Substitutions in a minibinder against a DUF5615 domain-containing protein

The target is a DUF5615 domain-containing protein.

Target sequence: MKFVADESVDRQIVEHLREAGHTVLYVAEAEPGIHDEAVLGLARREKALLLTADKDFGELVFRQRRLASGIILIRLAGLPPDRKANIVLMVVEKHGHNLPNCFTVISPEMVRFRQLEKKD

Starting minibinder: MSLDERIRRLVRETFREVVREEQGIELPPDSPEAERRLREGLRFLYGLPEEELSVSLAAVELALDRARKRVREMGGTDEQMERVMRALARE

Folding the sequences together gives this model.
């Protein structure tokens, strides 16, 4: 699958996804310091899933119905980075078919898939 | 006992161990709470798509990793474990 990860995403998560064969454009490497609007624009241009640990950014995009191919919000703060990476990879590999066109929230005790409505 | 039955027992034991370690909950074998937590994990791994799944992802991740190691050590394959876990999900 193809992802754009903003700067809030731990490098370990990006590395685990790449090792599993996924394409990840990591903003911290490619275009450090770009604004949230530019990150969303990049995800749309690349037809990639937006990966973020920034709750405010993820929720803002969802509430404004500013569509990308899908949004994954990581709420795993407090876990060791390798554990976060394994959990994110597990969700991607087991539920990848649910990720397109969804706002997905990953937390230690729950995963939620909310379908994004197209321009409605 | 068959390899599949040995794997089945190993998977169930591993999930109980991880729940105890991750959540501090001592669960008797086959108790309703032990079965509920196993079912949560199996629903995440093999269930139909749902808008929300209440599941300890940390526990599932660790249990799956540990079970794979143990199955491999007893001579099983990842595919055999997958088959057994899918069968457990249907119970």
């Amino acid at each position: 699958m193809k992802f754009v990860a903003d700067e809030s995403v731990d490098r370990q998560i990006v590395e685990h996804l790449r090792e599993a064969g996924h394409t990840v454009l990591y903003v911290a490497e490619a275009e450090p310091g770009i604004h949230d609007e530019a990150v969303l624009g990049l995800a749309r241009r690349e037809k990639a899933l937006l990966l973020t640990a920034d709750k405010d950014f993820g929720e803002l995009v969802f509430r404004q119905r500013r569509l990308a191919s899908g949004i994954i919000l990581i709420r795993l703060a407090g876990l060791p980075p390798d554990r976060k990476a394994n959990i994110v990879l597990m969700v991607v590999e087991k539920h990848g078919h649910n990720l397109p066109n969804c706002f997905t929230v990953i937390s230690p005790e729950m995963v939620r898939f909310r379908q994004l409505e197209k321009k409605d | 006992m068959s390899l599949d039955e040995r794997i089945r027992r190993l998977v169930r034991e591993t999930f109980r161990e991880v729940v105890r370690e991750e959540q501090g909950i001592e669960l008797p074998p086959d108790s309703p709470e032990a079965e509920r937590r196993l079912r949560e994990g199996l629903r995440f791994l093999y269930g139909l798509p749902e808008e929300e799944l209440s599941v300890s992802l940390a526990a599932v991740e660790l249990a799956l990793d540990r079970a794979r190691k143990r199955v491999r050590e007893m001579g099983g394959t990842d595919e055999q474990m997958e088959r057994v876990m899918r069968a457990l999900a249907r119970e």

Every structure and binding effect described here is a computational prediction, not a measurement.

The first mutant, L53F/S54V, changes the binder's short strand, and predicted affinity increases. Binder Leu53 rests against target Val111 and shares a backbone hydrogen bond with it. Phe53 keeps both contacts and also reaches target His95 and Phe113, while Val54, like the serine before it, only grazes the target. The larger ring probably fills this patch better, although the two substitutions are not tested separately. Among other shifts, binder Gln23 gains a hydrogen bond to target Glu109, and binder Glu82 loses its salt bridge to target Lys94. This mutant becomes the parent, the design on which further substitutions are made.

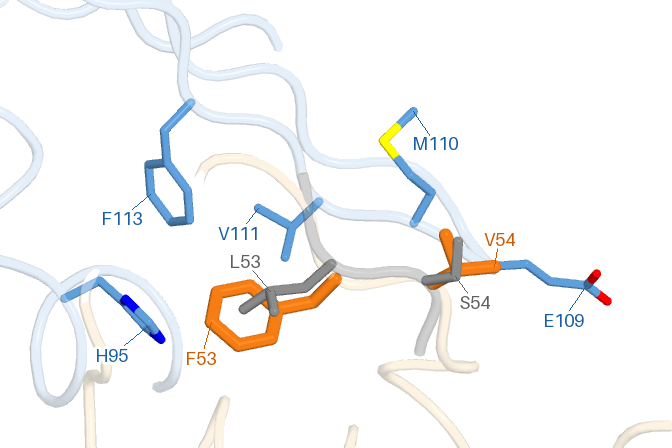
L53F/S54V, with old side chains in gray, new ones in orange, and target His95, Glu109, Met110, Val111 and Phe113 in blue. The close-ups each come from a single predicted structure, whose polar contacts are dashed; the discussion ignores those that don't recur across predictions.

With F44A/F53L, the modelled interface deteriorates sharply. In the parent, Phe44 of the second helix lies against target Met90, Val91, His95 and Val111, sharing the latter two with binder Phe53. The mutant cannot be placed reliably on the target, so its contacts are unknown. Removing both rings plausibly leaves this largely hydrophobic surface poorly covered. The parent is kept.

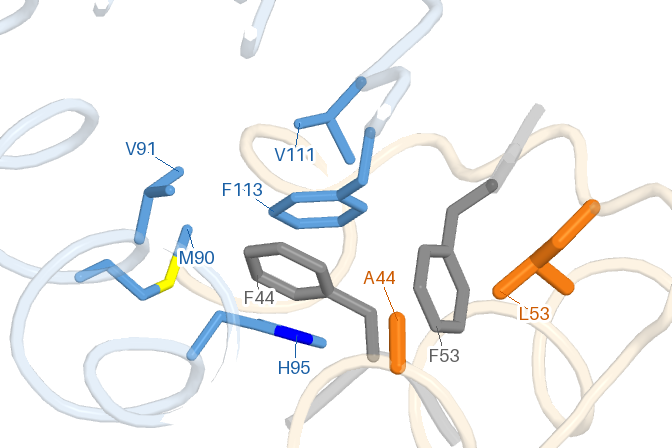
F44A/F53L overlaid on the parent's pose, with target Met90, Val91, His95, Val111 and Phe113.

F44Y/F53V, at the same two positions, is expected to reduce affinity greatly. No dependable binding mode emerges. Tyrosine retains the ring at 44 but brings a hydroxyl into mostly nonpolar surroundings, and valine is probably too short to reach target His95 and Phe113. Either could be responsible, and neither is carried forward.

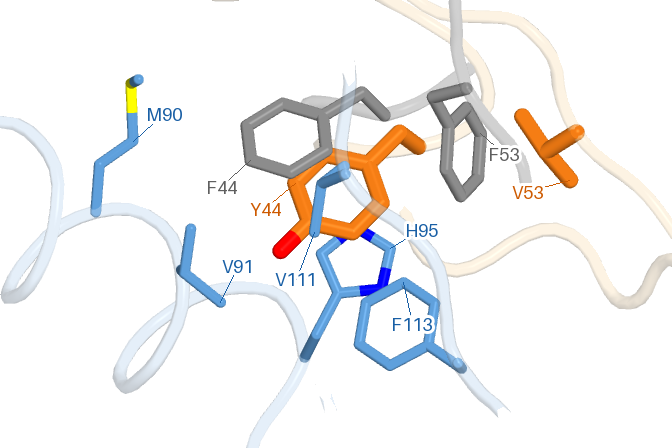
F44Y/F53V overlaid on the parent's pose, with target Met90, Val91, His95, Val111 and Phe113.

Next comes E51S/E61M, for which predicted affinity decreases steeply. Binder Glu51, in the loop before the strand, bonds to target Phe113 through its backbone, which serine could also do. Glu61, in the third helix, forms a salt bridge with target Arg83 and leans on Asn86 and Met90. Methionine cannot supply that charge, making it the likelier cause, but the mutant has no trustworthy pose to check. The parent stands.

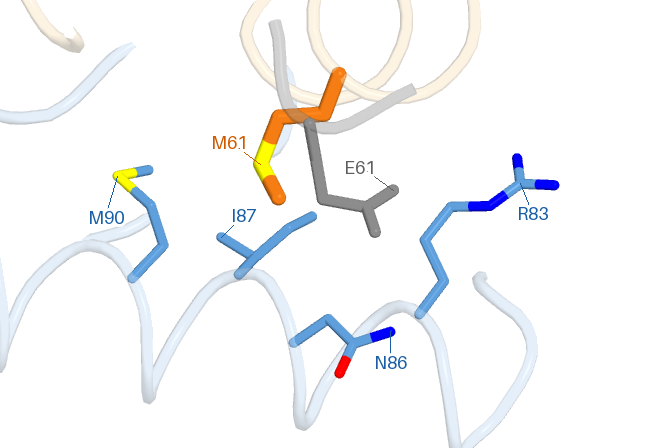
E61M beside target Arg83, Asn86, Ile87 and Met90.

Q23Y, in the binder's first helix, is expected to enhance affinity. Gln23 hydrogen-bonds to target Glu109, whereas Tyr23 only brushes it, so the local contacts do not explain the gain. Elsewhere, binder Glu61 regains contact with target Ile87, and the salt bridge from binder Glu82 to target Lys94 returns, perhaps because the binder sits a little differently. Tyr23 joins the parent.

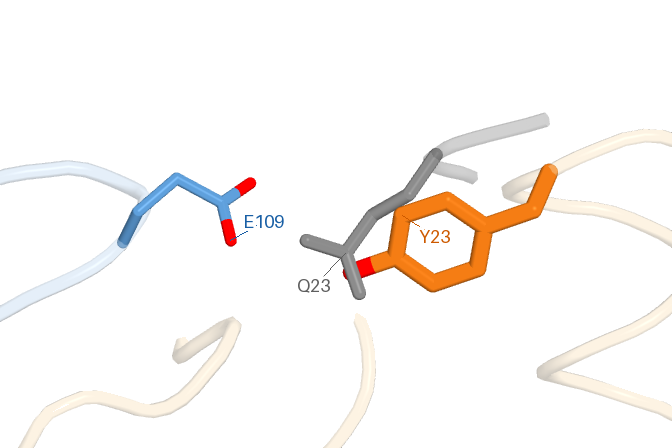
Q23Y beside target Glu109.

L57Y, in the third helix, is expected to hurt badly. Binder Leu57 nestles among target Ile87, Met90 and Val111, and its backbone bonds to that of target Pro108. With tyrosine, the binder's placement becomes uncertain. A site that suits leucine may have no room for a long, rigid ring with a polar tip. Leu57 stays.

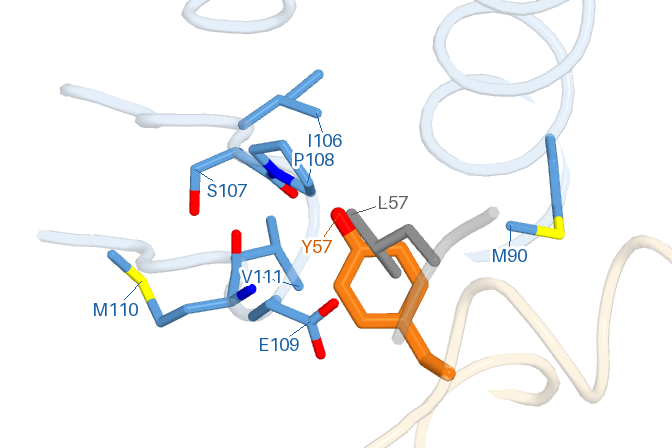
L57Y overlaid on the parent's pose, with target Met90 and Ile106 through Val111.

P49N/E52Y brings a large decrease in predicted affinity. Binder Pro49 sits in a loop and only skims target Asn98, while Glu52, on the strand, lies along target Met110 and Arg112 and pairs with the arginine's charge. The mutant yields no reliable complex. Tyrosine would forfeit the salt bridge, and replacing proline may loosen the loop. Both substitutions are dropped.

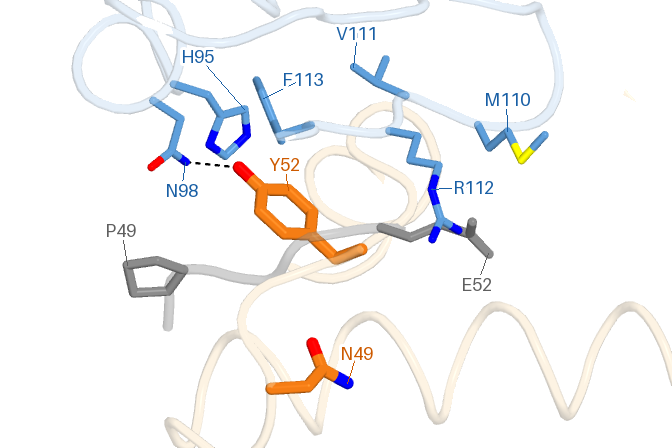
P49N/E52Y with target His95, Asn98 and Met110 through Phe113.

With V11I/Y46T, in the first and second helices, the modelled interface improves. Binder position 11 makes no lasting contact with the target as either residue, and Thr46 gives up the faint touch that Tyr46 has with target Lys94. The visible gain is next door, where the backbone of binder Gly47 now hydrogen-bonds to target His97. One or both substitutions may help that loop settle against the target. Both pass into the parent.

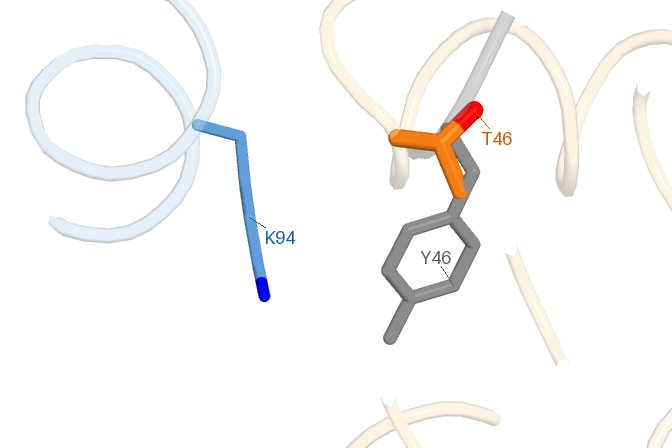
Y46T near target Lys94.

F53L on its own is expected to reduce affinity severely. The parent's Phe53 contacts target His95 and Phe113, and with leucine no convincing pose is found. This isolates the value of the ring and suggests that it contributes to the first mutant's gain. The starting design does dock with Leu53, however, so the need for phenylalanine probably depends partly on the surrounding sequence. Phe53 is retained.

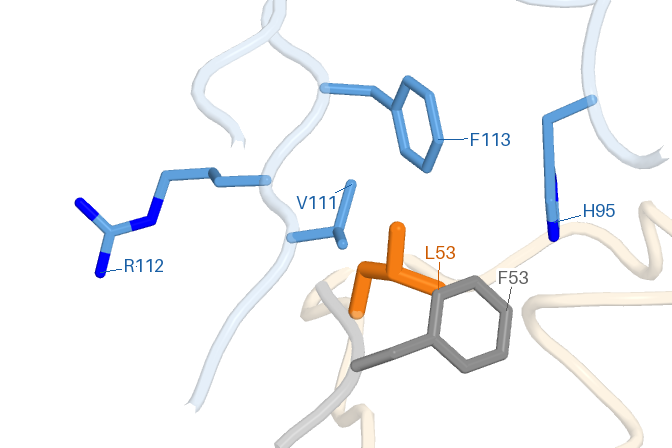
F53L overlaid on the parent's pose, with target His95, Val111, Arg112 and Phe113.

For P49S/V54E, predicted affinity falls far below the parent's. Both original residues touch the target only lightly, Pro49 at target Asn98 and Val54 at target Glu109 and Met110, and the mutant's arrangement is unresolved. A glutamate at 54 might be repelled by Glu109, or the loop might miss the stiffness of proline. The parent is unchanged.

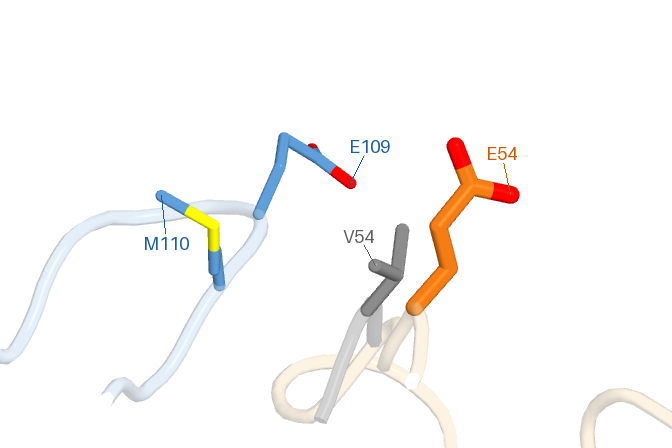
V54E overlaid on the parent's pose, with target Glu109 and Met110.

The single substitution E61N makes the modelled interface deteriorate greatly. Asparagine is shorter than glutamate and neutral, so it cannot reproduce the salt bridge from binder Glu61 to target Arg83, and it may cover less of target Asn86 and Met90. The binder no longer has a well-defined position, which suggests that polarity alone is insufficient here. Glu61 remains.

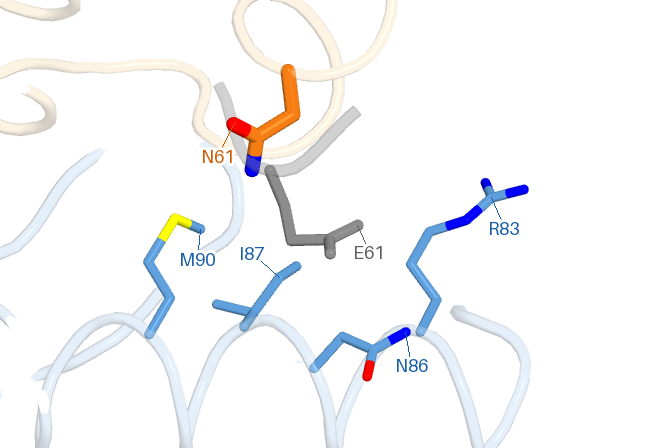
E61N beside target Arg83, Asn86, Ile87 and Met90.

E52D/E61D shortens two acidic side chains by one carbon each and is expected to hurt substantially. Here the new contacts can be inspected. Binder Asp52 keeps the salt bridge to target Arg112 and lies against that residue instead of Met110. Binder Asp61 still touches target Met90 but loses Arg83 and Asn86. The bond from binder Gly47 to target His97 also disappears, as does the contact of binder Leu64 with target Met90. Reach seems to matter as well as charge at 61, though Asp52 may share the blame. Both glutamates are kept.

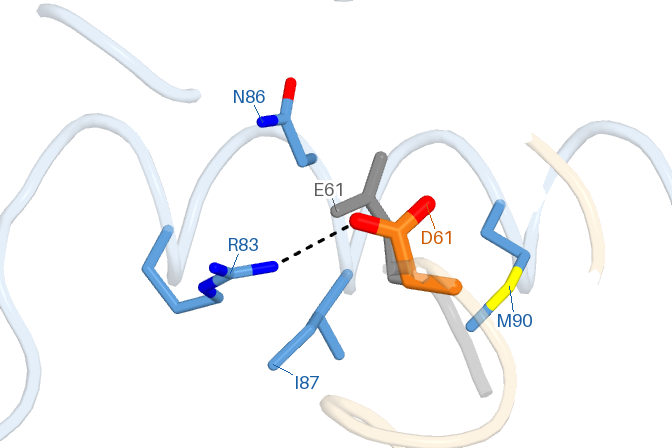
E61D beside target Arg83, Asn86, Ile87 and Met90.

With V55L/E61M, predicted affinity decreases sharply. Binder Val55, in the loop after the strand, makes backbone hydrogen bonds with target Glu109 and Met110. Leucine could in principle keep them, but there is no credible pose to show whether it does. Methionine again removes the charge facing target Arg83, in line with the other losses involving position 61. The mutant is set aside.

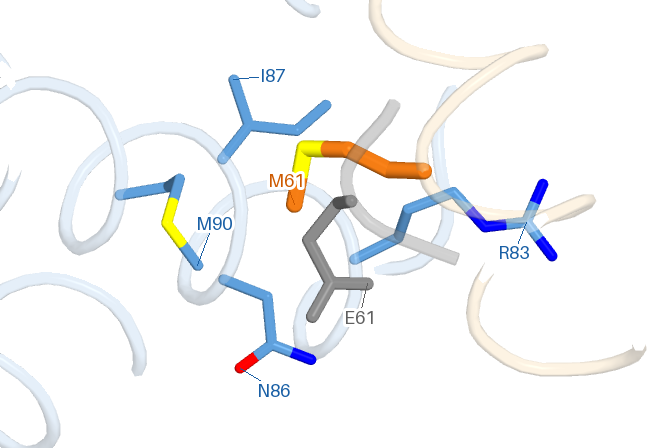
E61M with target Arg83, Asn86, Ile87 and Met90.

L62V/E82D, in the third and fourth helices, is expected to reduce affinity by a wide margin. Binder position 62 just grazes target Arg83 as either leucine or valine. The clearer change is at 82, where glutamate forms a salt bridge with target Lys94 and aspartate makes no persistent contact. The shorter acid probably falls short of the lysine, although valine, a poorer helix former, may also contribute. Neither is adopted.

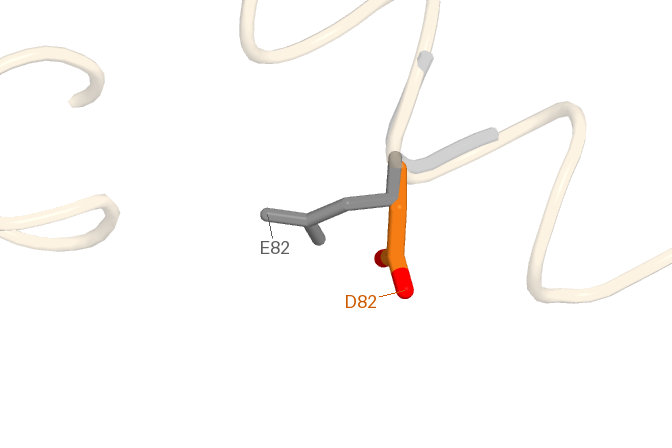
E82D, with the parent overlaid on the mutant's pose and no target residue near enough to draw.

Under S56Y/E82Q, the modelled interface deteriorates severely. Binder Ser56 lies in the loop before the third helix, in glancing contact with target Pro108 and Glu109. A tyrosine could crowd that turn, while glutamine at 82 removes the charge that pairs with target Lys94. The mutant's placement is too uncertain to tell these apart, and the parent is retained.

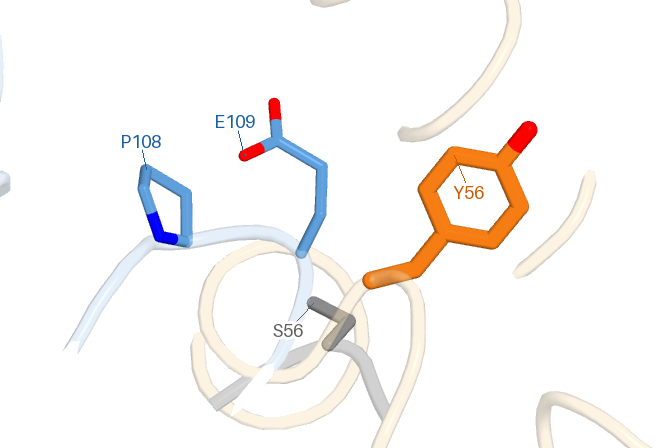
S56Y beside target Pro108 and Glu109.

S56W/E82Q is likewise expected to hurt greatly. Tryptophan puts still more bulk near target Pro108 and Glu109, and again no reliable complex results. Because both mutants at 56 carry E82Q, crowding cannot be separated from loss of the salt bridge. Ser56 and Glu82 stay.

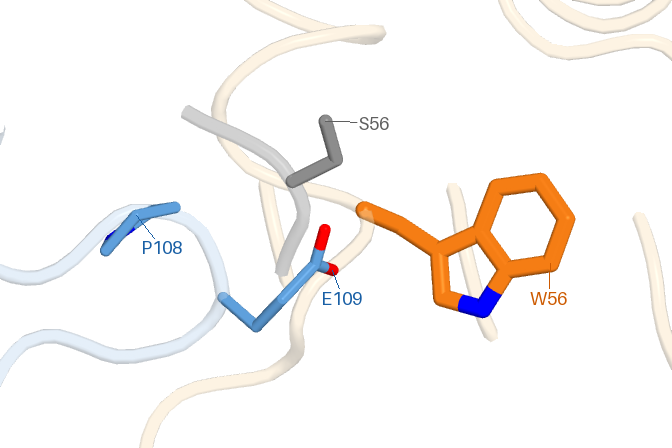
S56W overlaid on the parent's pose, with target Pro108 and Glu109.

E52F/F53M alters two neighbors on the strand, and predicted affinity decreases steeply. Phenylalanine at 52 cannot form a salt bridge with target Arg112, and flexible methionine at 53 lacks the flat ring that meets target His95 and Phe113. Either loss could explain why the mutant finds no settled pose. It is not carried forward.

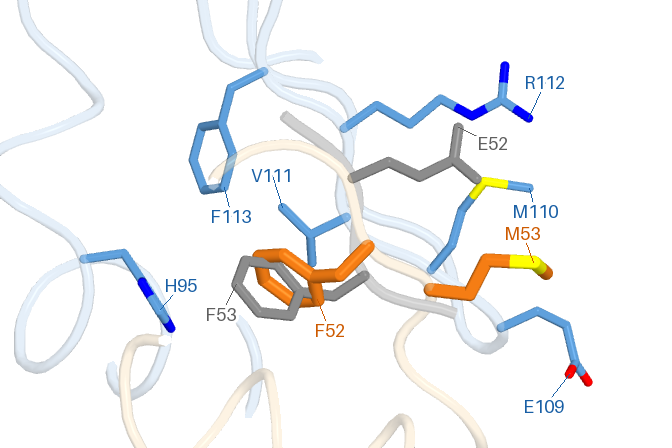
E52F/F53M with target His95 and Glu109 through Phe113.

The best design overall carries V11I/Q23Y/Y46T/L53F/S54V. Its interface is modelled with confidence, and its predicted affinity is far above that of the starting design.

Final sequence: MSLDERIRRLIRETFREVVREEYGIELPPDSPEAERRLREGLRFLTGLPEEEFVVSLAAVELALDRARKRVREMGGTDEQMERVMRALARE

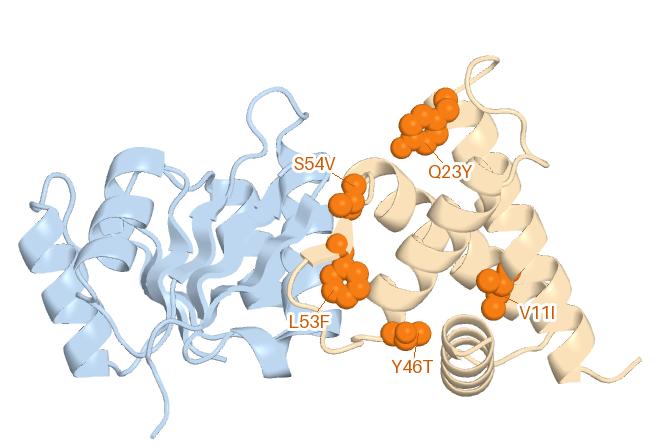
The final complex, with the target in pale blue, the binder in pale orange, and side chains that differ from the start as orange spheres.

Against this target, the predictions favor a binder whose backbone, at positions 51, 53, 55 and 57, pairs with the target segment from Pro108 to Phe113. Hydrophobic side chains cover the adjoining surface: binder Phe44 on target Met90, Val91, His95 and Val111, binder Phe53 on target His95 and Phe113, and binder Leu57 on target Ile87 and Val111. Binder Leu45, Val60 and Leu64 gather around target Met90. Single substitutions support phenylalanine over leucine at 53, and leucine over tyrosine at 57.

Around this core, the predictions favor glutamates at binder positions 52, 61 and 82, facing target Arg112, Arg83 and Lys94 respectively, with the firmest evidence for Glu61. Tyr23 and the Ile11/Thr46 pair are also favored, apparently indirectly. The changes to avoid are shortening or neutralizing those glutamates, replacing either interface phenylalanine, and putting a bulky polar ring at 57. Losing Pro49, placing an acid at 54 or adding a large ring at 56 also accompanies poor predictions, though these, like the changes at 44, 52 and 82, appear only alongside other substitutions.